Client: A tryptophan sits on one of the helices at this site. What is the target?

Consultant: A Sigma-70 family RNA polymerase sigma factor from Actinomycetes, possibly just one domain of it. The structures and binding effects here all come from computer models, not measurements.

Client: The target sequence is: MTPPSRPQQRAELRGALRANSEALLAYFERRVSPREDAADLLGDTMLHVWRRRRDLPPGDATQQRMWLFTIAGRVLANHRRSSRRRLALTERLRTHLTDAGAVPDPTEANAVRDAVLRLPPRHREIVTLVHWDGFTLAEAAEVLGLNQSTARSRYAAARTKLKNALMEPSRT

The starting 66-residue minibinder is: MARRRLSERERRAREVLEEAKRLFRQGRFREAFRLIYRFGRENGANREVPRMMYALYPLLEAAEED

Folding the sequences together gives this model.
């Protein structure tokens, strides 16, 4: 029943960010282009997390991660709204954009990553929270603000789409 | 074996972090974060990027006290 002191809160916040910042950066890198925007969003997330630091769930690493990703999701949503405005203007001035997509090592991990990136956004979000960020499906549902039934349905559909993409008929 | 390269990378990371702190103190937050990110991409140091970015946290306390 004793609330943490302010130094304990700050140390716990830094610990949570240290534990999750790599996953948060990867979360943004998979969802934005150009890649430099991911650094902006991670930084914006860190600034918002600082502002909301009193809301950090004390003593629970899983709840802390979920809280961090909820903030990251809001930052991403705000970025997408602003980016749609900017891209609409840019597209009136330009006809083509260079894809900053991965020209990566052609490993199995890269093939899975590419297939995930081609998922519809709502399926991609739940899959990446579960498989890359270590959330259970129930936890990912809470992060995304979904009821459990919707999360299960989306996750199942996303897994089916991934399976089909990785087992393309041309390979069979 | 990679200890010399790691030492050079760590020295470069420290230099980049000092520049990022300078930008951060000036309120140029995005420039600071982008500098760190570019370092990670160009030097194979992606694992250092989040650590370097959260090292800016003590400066947030100072910025809020202005």
């Amino acid at each position: 029943m004793t609330p943490p002191s302010r130094p304990q809160q700050r140390a716990e916040l830094r610990g949570a960010l240290r534990a999750n910042s790599e996953a948060l950066l990867a979360y943004f890198e998979r969802r934005v282009s150009p890649r430099e925007d991911a650094a902006d969003l991670l930084g914006d997330t860190m600034l918002h997390v600082w502002r909301r630091r009193r809301d950090l769930p004390p003593g629970d690493a899983t709840q802390q991660r979920m809280w961090l990703f909820t903030i990251a999701g809001r930052v991403l949503a705000n970025h997408r709204r602003s980016s749609r405005r900017r891209l609409a203007l840019t597209e009136r001035l330009r006809t083509h954009l260079t894809d900053a997509g991965a020209v990566p090592d052609p490993t199995e991990a890269n093939a899975v990553r590419d297939a995930v990136l081609r998922l519809p956004p709502r399926h991609r979000e739940i899959v990446t929270l579960v498989h890359w960020d270590g959330f259970t499906l129930a936890e990912a549902a809470e992060v995304l603000g979904l009821n459990q039934s919707t999360a299960r349905s989306r996750y199942a559909a996303a897994r089916t789409k991934l399976k089909n993409a990785l087992m393309e008929p041309s390979r069979t | 074996m990679a200890r010399r390269r790691l030492s050079e990378r760590e020295r470069r990371a420290r230099e980049v972090l000092e520049e990022a702190k300078r930008l951060f103190r000036q309120g140029r937050f995005r420039e600071a974060f982008r500098l760190i990110y570019r370092f990670g991409r160009e030097n194979g140091a992606n694992r250092e990027v989040p650590r370097m970015m959260y090292a800016l946290y003590p400066l947030l306390e100072a910025a809020e006290e202005d």

Would you expect V49E to destabilise the complex?

Consultant: Yes, it is predicted to be far less stable. Val49, on the binder's third helix, only grazes target Leu25, and with glutamate the model finds no reliable binding arrangement. A charge beside that leucine may be costly. The starting design remains the baseline.

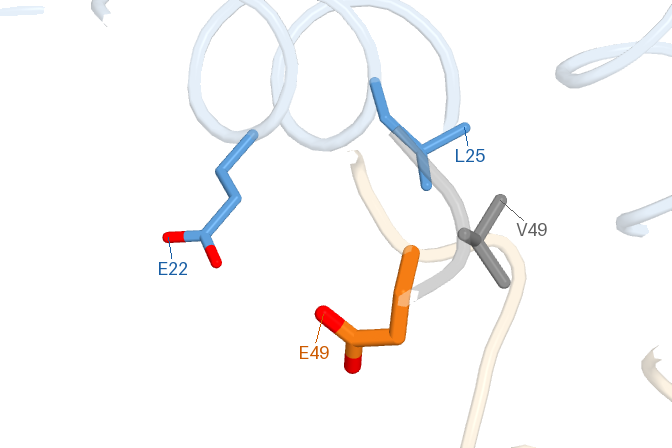
V49E near target Glu22 and Leu25, with the old side chain gray, the new one orange and target residues blue. The close-ups each come from a single predicted structure, whose polar contacts are dashed; the text goes by what most predictions agree on, which may be fewer bonds.

Client: Would F33I hurt the binder's grip?

Consultant: No, predicted binding holds steady. Phe33, on the binder's second helix, lies against target Gly43, and isoleucine reaches both Gly43 and Ala39. These small residues seem to accept either hydrophobic shape. The baseline stands.

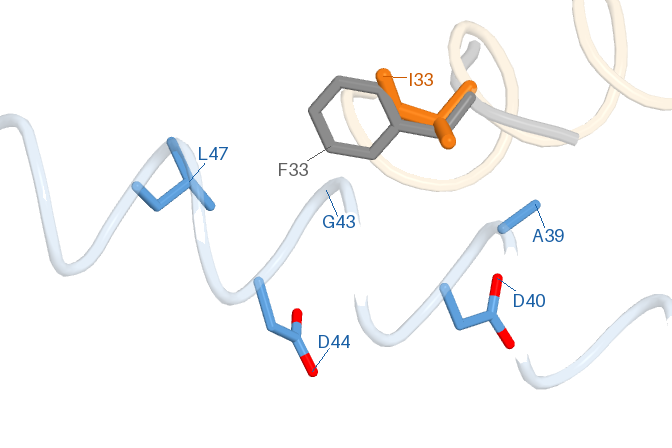
F33I with target Ala39, Asp40 and Gly43.

Client: If R34Y were made, would binding suffer?

Consultant: No, it should stay about the same. Binder Arg34, also on helix two, forms salt bridges with target Asp37 and Asp40, whereas tyrosine keeps only the packing against Glu36. The contacts don't explain why that loss is tolerated. Arginine stays.

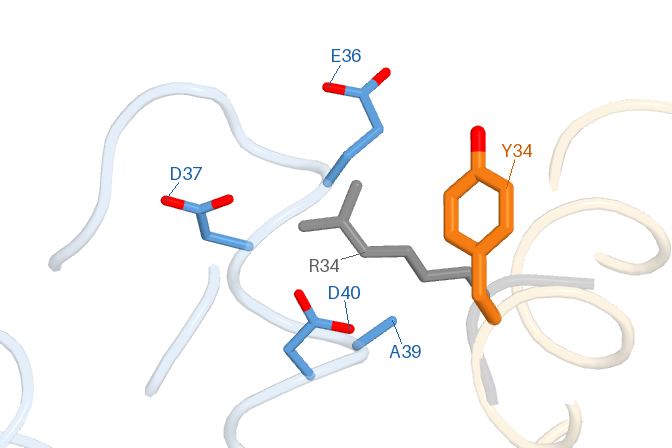
R34Y with target Glu36, Asp37 and Asp40.

Client: N46R: keep or toss?

Consultant: Keep; predicted binding improves. Binder Asn46, on helix three, has no lasting target contact. The longer, positive arginine forms a salt bridge with target Glu29, which probably outweighs its closeness to the target's positive Arg35. This variant becomes the baseline.

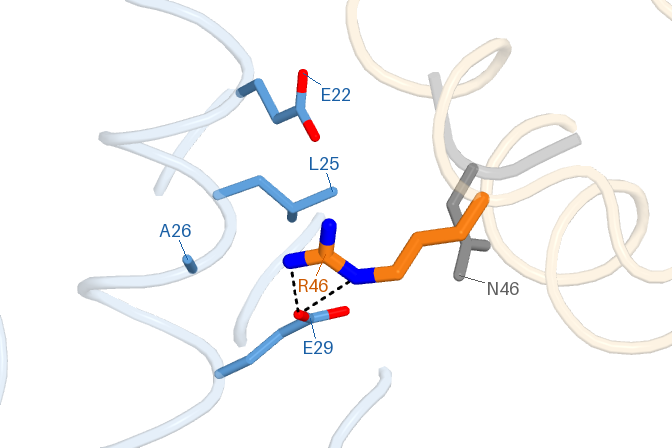
N46R with target Glu22, Leu25, Ala26 and Glu29.

Client: Does R41K do anything to binding?

Consultant: Not really, it is predicted to be neutral. Binder Arg41, on helix two, sits near the like-charged target Arg35. Lysine pairs with target Glu36 instead, and binder Arg46 is no longer close to Arg35. That looks favorable but brings no clear gain, so Arg41 stays.

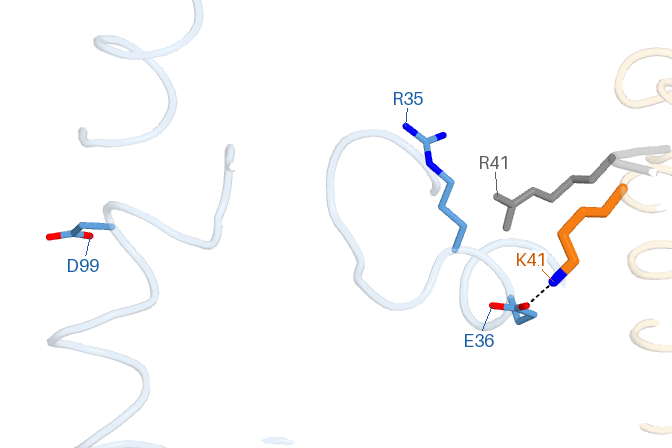
R41K with target Arg35 and Glu36.

Client: Would you expect F33Y with Y57K to destabilise the complex?

Consultant: No, stability likely stays the same. Binder Tyr33 adds target Ala39 to the Gly43 contact. On helix three, binder Tyr57 packs against target Leu13, Leu17, Met46 and Trp50, with backbone hydrogen bonds to the last two; lysine retains only Leu17. Gains may offset losses, but the mutations' effects can't be separated. Neither is adopted.

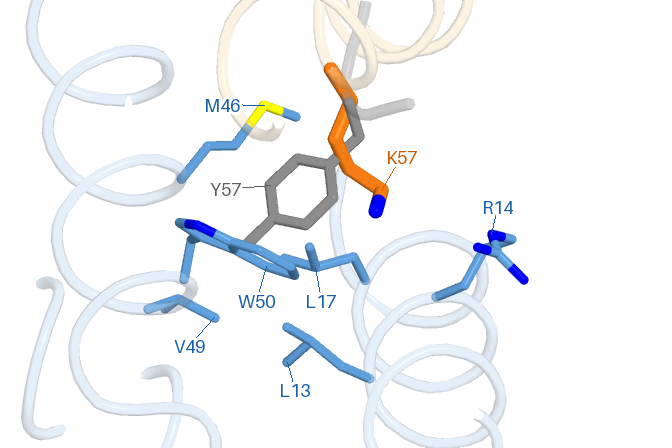
Y57K with target Leu13, Leu17, Met46 and Trp50.

Client: Would F33K with P50E hurt the grip?

Consultant: Yes, predicted binding is far weaker, and no trustworthy complex emerges. In the baseline, binder Phe33 covers target Gly43, while binder Pro50, on helix three, rests against target Ser21 and Glu22. Charges may be unwelcome in these close-packed spots, especially a glutamate beside Glu22, but either mutation could be responsible. Both are dropped.

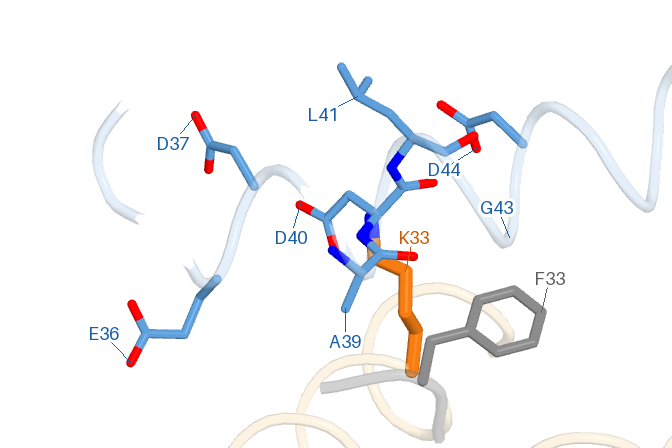
F33K, with the variant laid onto the earlier design's pose, near target Ala39, Asp40 and Gly43.

Client: If Y37Q were made, would binding suffer?

Consultant: No, it is expected to hold steady. Binder Tyr37, on helix two, hydrogen-bonds to target Glu29 and touches Leu25, Arg35, Glu36 and Ala39. Glutamine keeps the last two and hydrogen-bonds to the Glu36 backbone, perhaps compensating for its smaller footprint. The baseline keeps tyrosine.

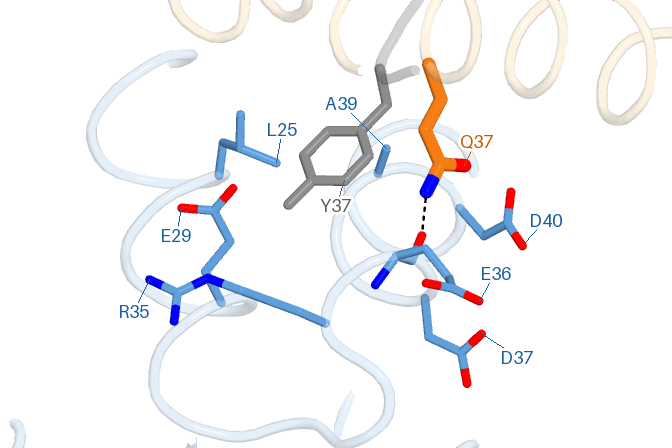
Y37Q with target Leu25, Glu29, Glu36 and Ala39.

Client: Y57F: keep or toss?

Consultant: Either; predicted binding is essentially unchanged. Without the hydroxyl, binder residue 57 loses its backbone hydrogen bonds to the target and its Leu13 contact, but still packs against Leu17, Met46 and Trp50. Those bonds appear dispensable. Tyr57 stays.

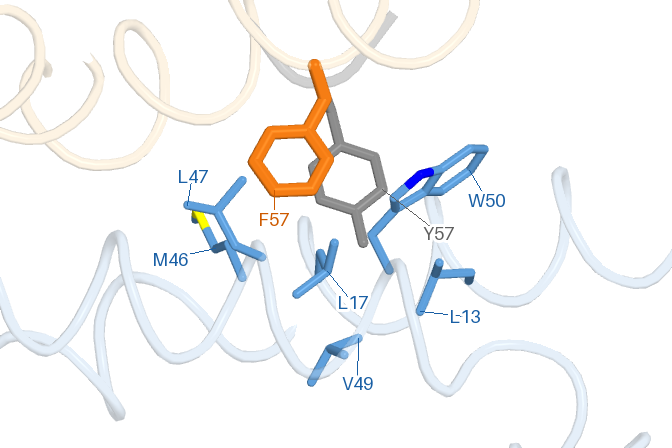
Y57F with target Leu13, Leu17, Met46 and Trp50.

Client: Does R34Y do anything now that the baseline carries N46R?

Consultant: Yes, here it weakens predicted binding. Tyrosine again gives up the salt bridges to target Asp37 and Asp40 and touches only Glu36. Positive charge plausibly suits this acidic patch, though the contacts don't show why the cost appears only on this baseline. Binder Arg34 stays.

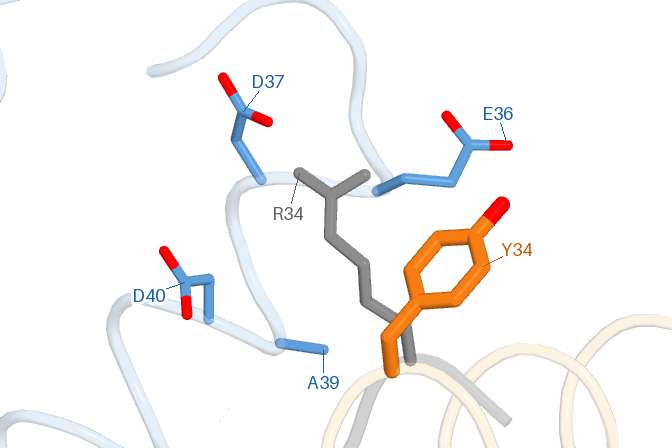
R34Y with target Glu36, Asp37 and Asp40.

Client: Would you expect R47A to destabilise the complex?

Consultant: No, the complex is likely stabilised. Binder Arg47, on helix three, merely brushes target Glu22, and alanine makes no persistent contact. Elsewhere, binder Phe33, Pro50 and Met53 pick up target Met46, Leu25 and Ala39 respectively, while binder Tyr57 loses Leu13. The benefit may be indirect, from slightly different seating. R47A joins the baseline.

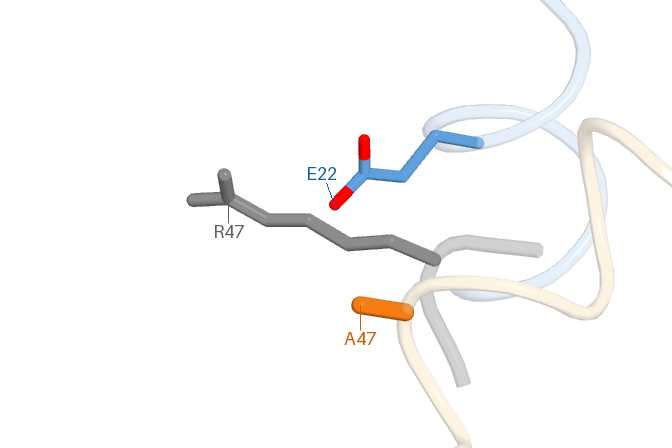
R47A with target Glu22.

Client: Would P50A hurt the grip?

Consultant: Yes, the models have it weakening. Binder Pro50 now touches target Ser21, Glu22 and Leu25. Alanine misses Leu25, and binder Phe33 loses target Ala39 and Met46. In this setting the reduced packing may account for the drop, so the baseline is unchanged.

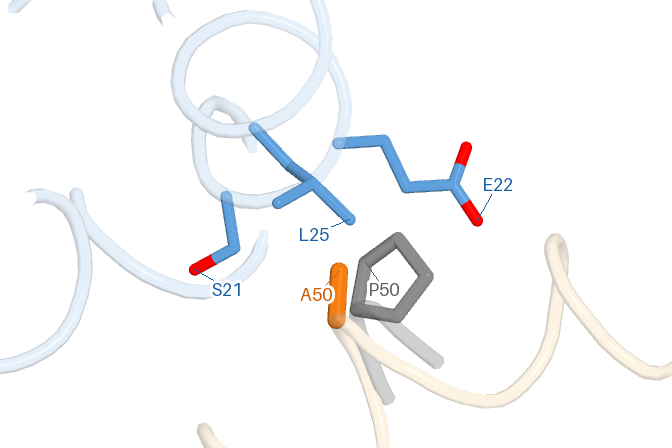
P50A with target Ser21, Glu22 and Leu25.

Client: If V49Y and E61Y were made together, would binding suffer?

Consultant: Yes, predicted binding suffers badly. Binder residue 49 leaves target Leu25 for Ala39 and Leu42. Further along helix three, binder Glu61 has salt bridges to target Arg10 and Arg14; tyrosine packs against Arg10, Trp50 and Arg53 but cannot pair charges. Extra bulk at 49, lost charge at 61, or both could be the cause. Neither is kept.

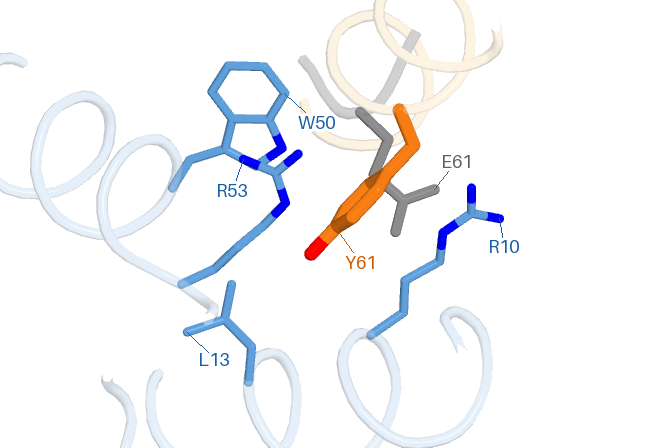
E61Y, with the old binder laid onto the new pose, near target Arg10, Trp50 and Arg53.

Client: L60E: keep or toss?

Consultant: Toss; predicted binding worsens. Binder Leu60, on helix three, nestles against target Met46, Leu47 and Trp50. Glutamate holds none of these contacts, and the binder shifts position. That hydrophobic patch probably offers too little to repay taking a carboxylate out of water.

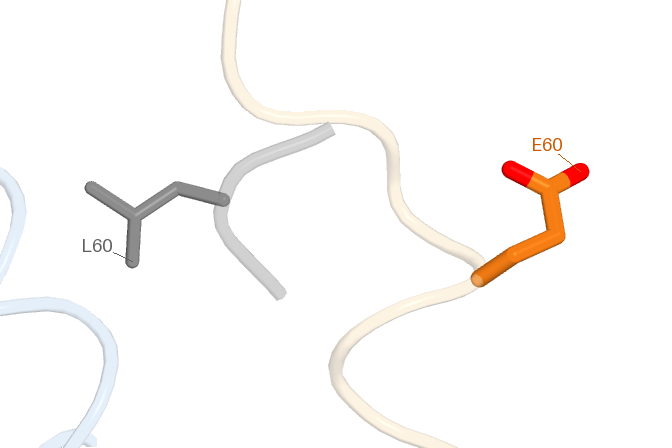
L60E, with the old binder laid onto the new pose and no target residue close enough to be drawn.

Client: Does P50L do anything to binding?

Consultant: Yes, it weakens it sharply in the predictions. Leucine touches the same target residues as proline: Ser21, Glu22 and Leu25. However, binder Val49, Tyr54 and Pro58 lose their packing against target Leu25, Leu17 and Arg14 respectively. The larger side chain may wedge helix three away from its seat. It is discarded.

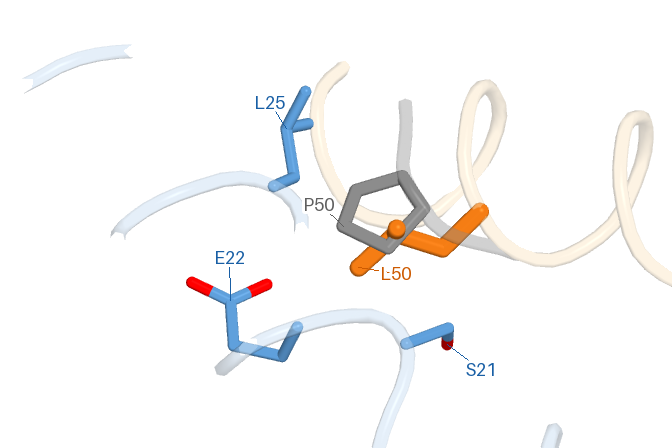
P50L with target Ser21, Glu22 and Leu25.

Client: Would you expect Y57H to destabilise the complex?

Consultant: Yes, likely by a lot. In this baseline, binder Tyr57 packs against target Arg14, Leu17 and Met46. Histidine trades Arg14 for Trp50, and binder Phe33 loses target Met46. Polarity alone is a poor explanation, since lysine was tolerated alongside F33Y on an earlier baseline, and the contacts leave the size of the drop unexplained. Tyrosine stays.

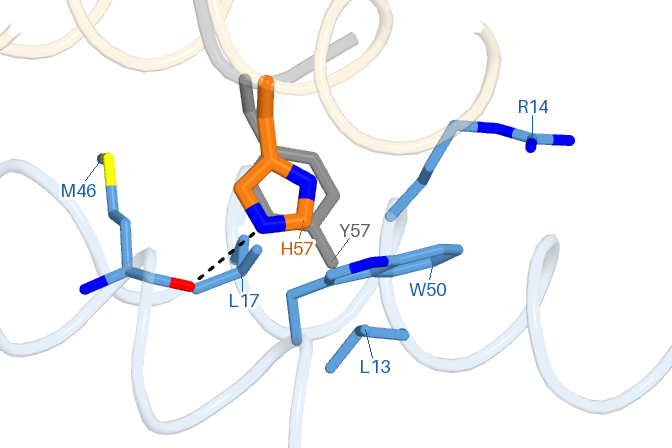
Y57H with target Arg14, Leu17, Met46 and Trp50.

Client: Would F33Y with P50A hurt the grip?

Consultant: No, it is predicted to improve it. Binder Tyr33 keeps target Ala39 and Gly43 but loses Met46, and binder Ala50 keeps target Ser21 and Glu22 but loses Leu25. Meanwhile, binder Arg30 gains a hydrogen bond to the target's Asp40 backbone, and binder Arg46 settles against target Glu22 and Ala26. P50A alone was unfavorable, so Tyr33 seems to change its effect, but no variant tests F33Y alone. Both enter the baseline.

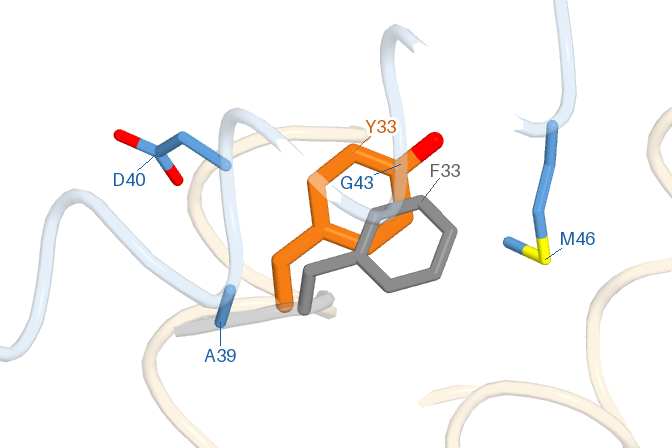
F33Y with target Ala39, Asp40, Gly43 and Met46.

Client: Which design comes out best overall?

Consultant: That one, carrying F33Y, N46R, R47A and P50A. Its interface is modelled confidently, and its predicted binding is far better than the starting design's.

Its sequence is: MARRRLSERERRAREVLEEAKRLFRQGRFREAYRLIYRFGRENGARAEVARMMYALYPLLEAAEED

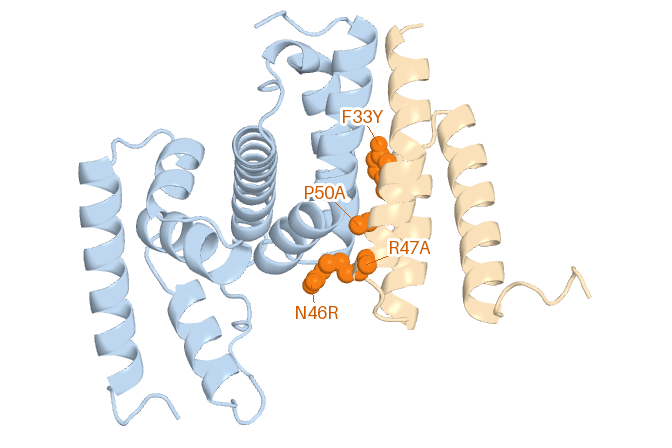
The whole final complex, with the target pale blue, the binder pale orange and side chains that differ from the start as orange spheres.

Client: So what does this target want from a binder?

Consultant: The predictions favor hydrophobic packing flanked by complementary charges. Binder Leu60 covers target Met46, Leu47 and Trp50, with Tyr57 beside it and Met53 against target Ala39 and Leu42. Phenylalanine also serves at 57. Binder position 33 accepts an aromatic or isoleucine over target Ala39 and Gly43, and 37 takes tyrosine or glutamine.

The target's acidic residues suit arginines: binder Arg46 pairs with Glu29, Arg34 with Asp37 and Asp40, and Arg30 with Asp44. Its Arg10 and Arg14 are met by binder Glu61. Of these, only positions 34 and 46 are varied alone.

The models also favor small side chains near target Ser21, Glu22 and Leu25: binder Ala47, Val49, and at 50 either proline or, together with Tyr33, alanine. They argue against glutamate at binder 49 or 60, leucine at 50, histidine at 57, and the pairs F33K with P50E and V49Y with E61Y. Since a mutation's predicted effect can change with its background, each combination needs its own check.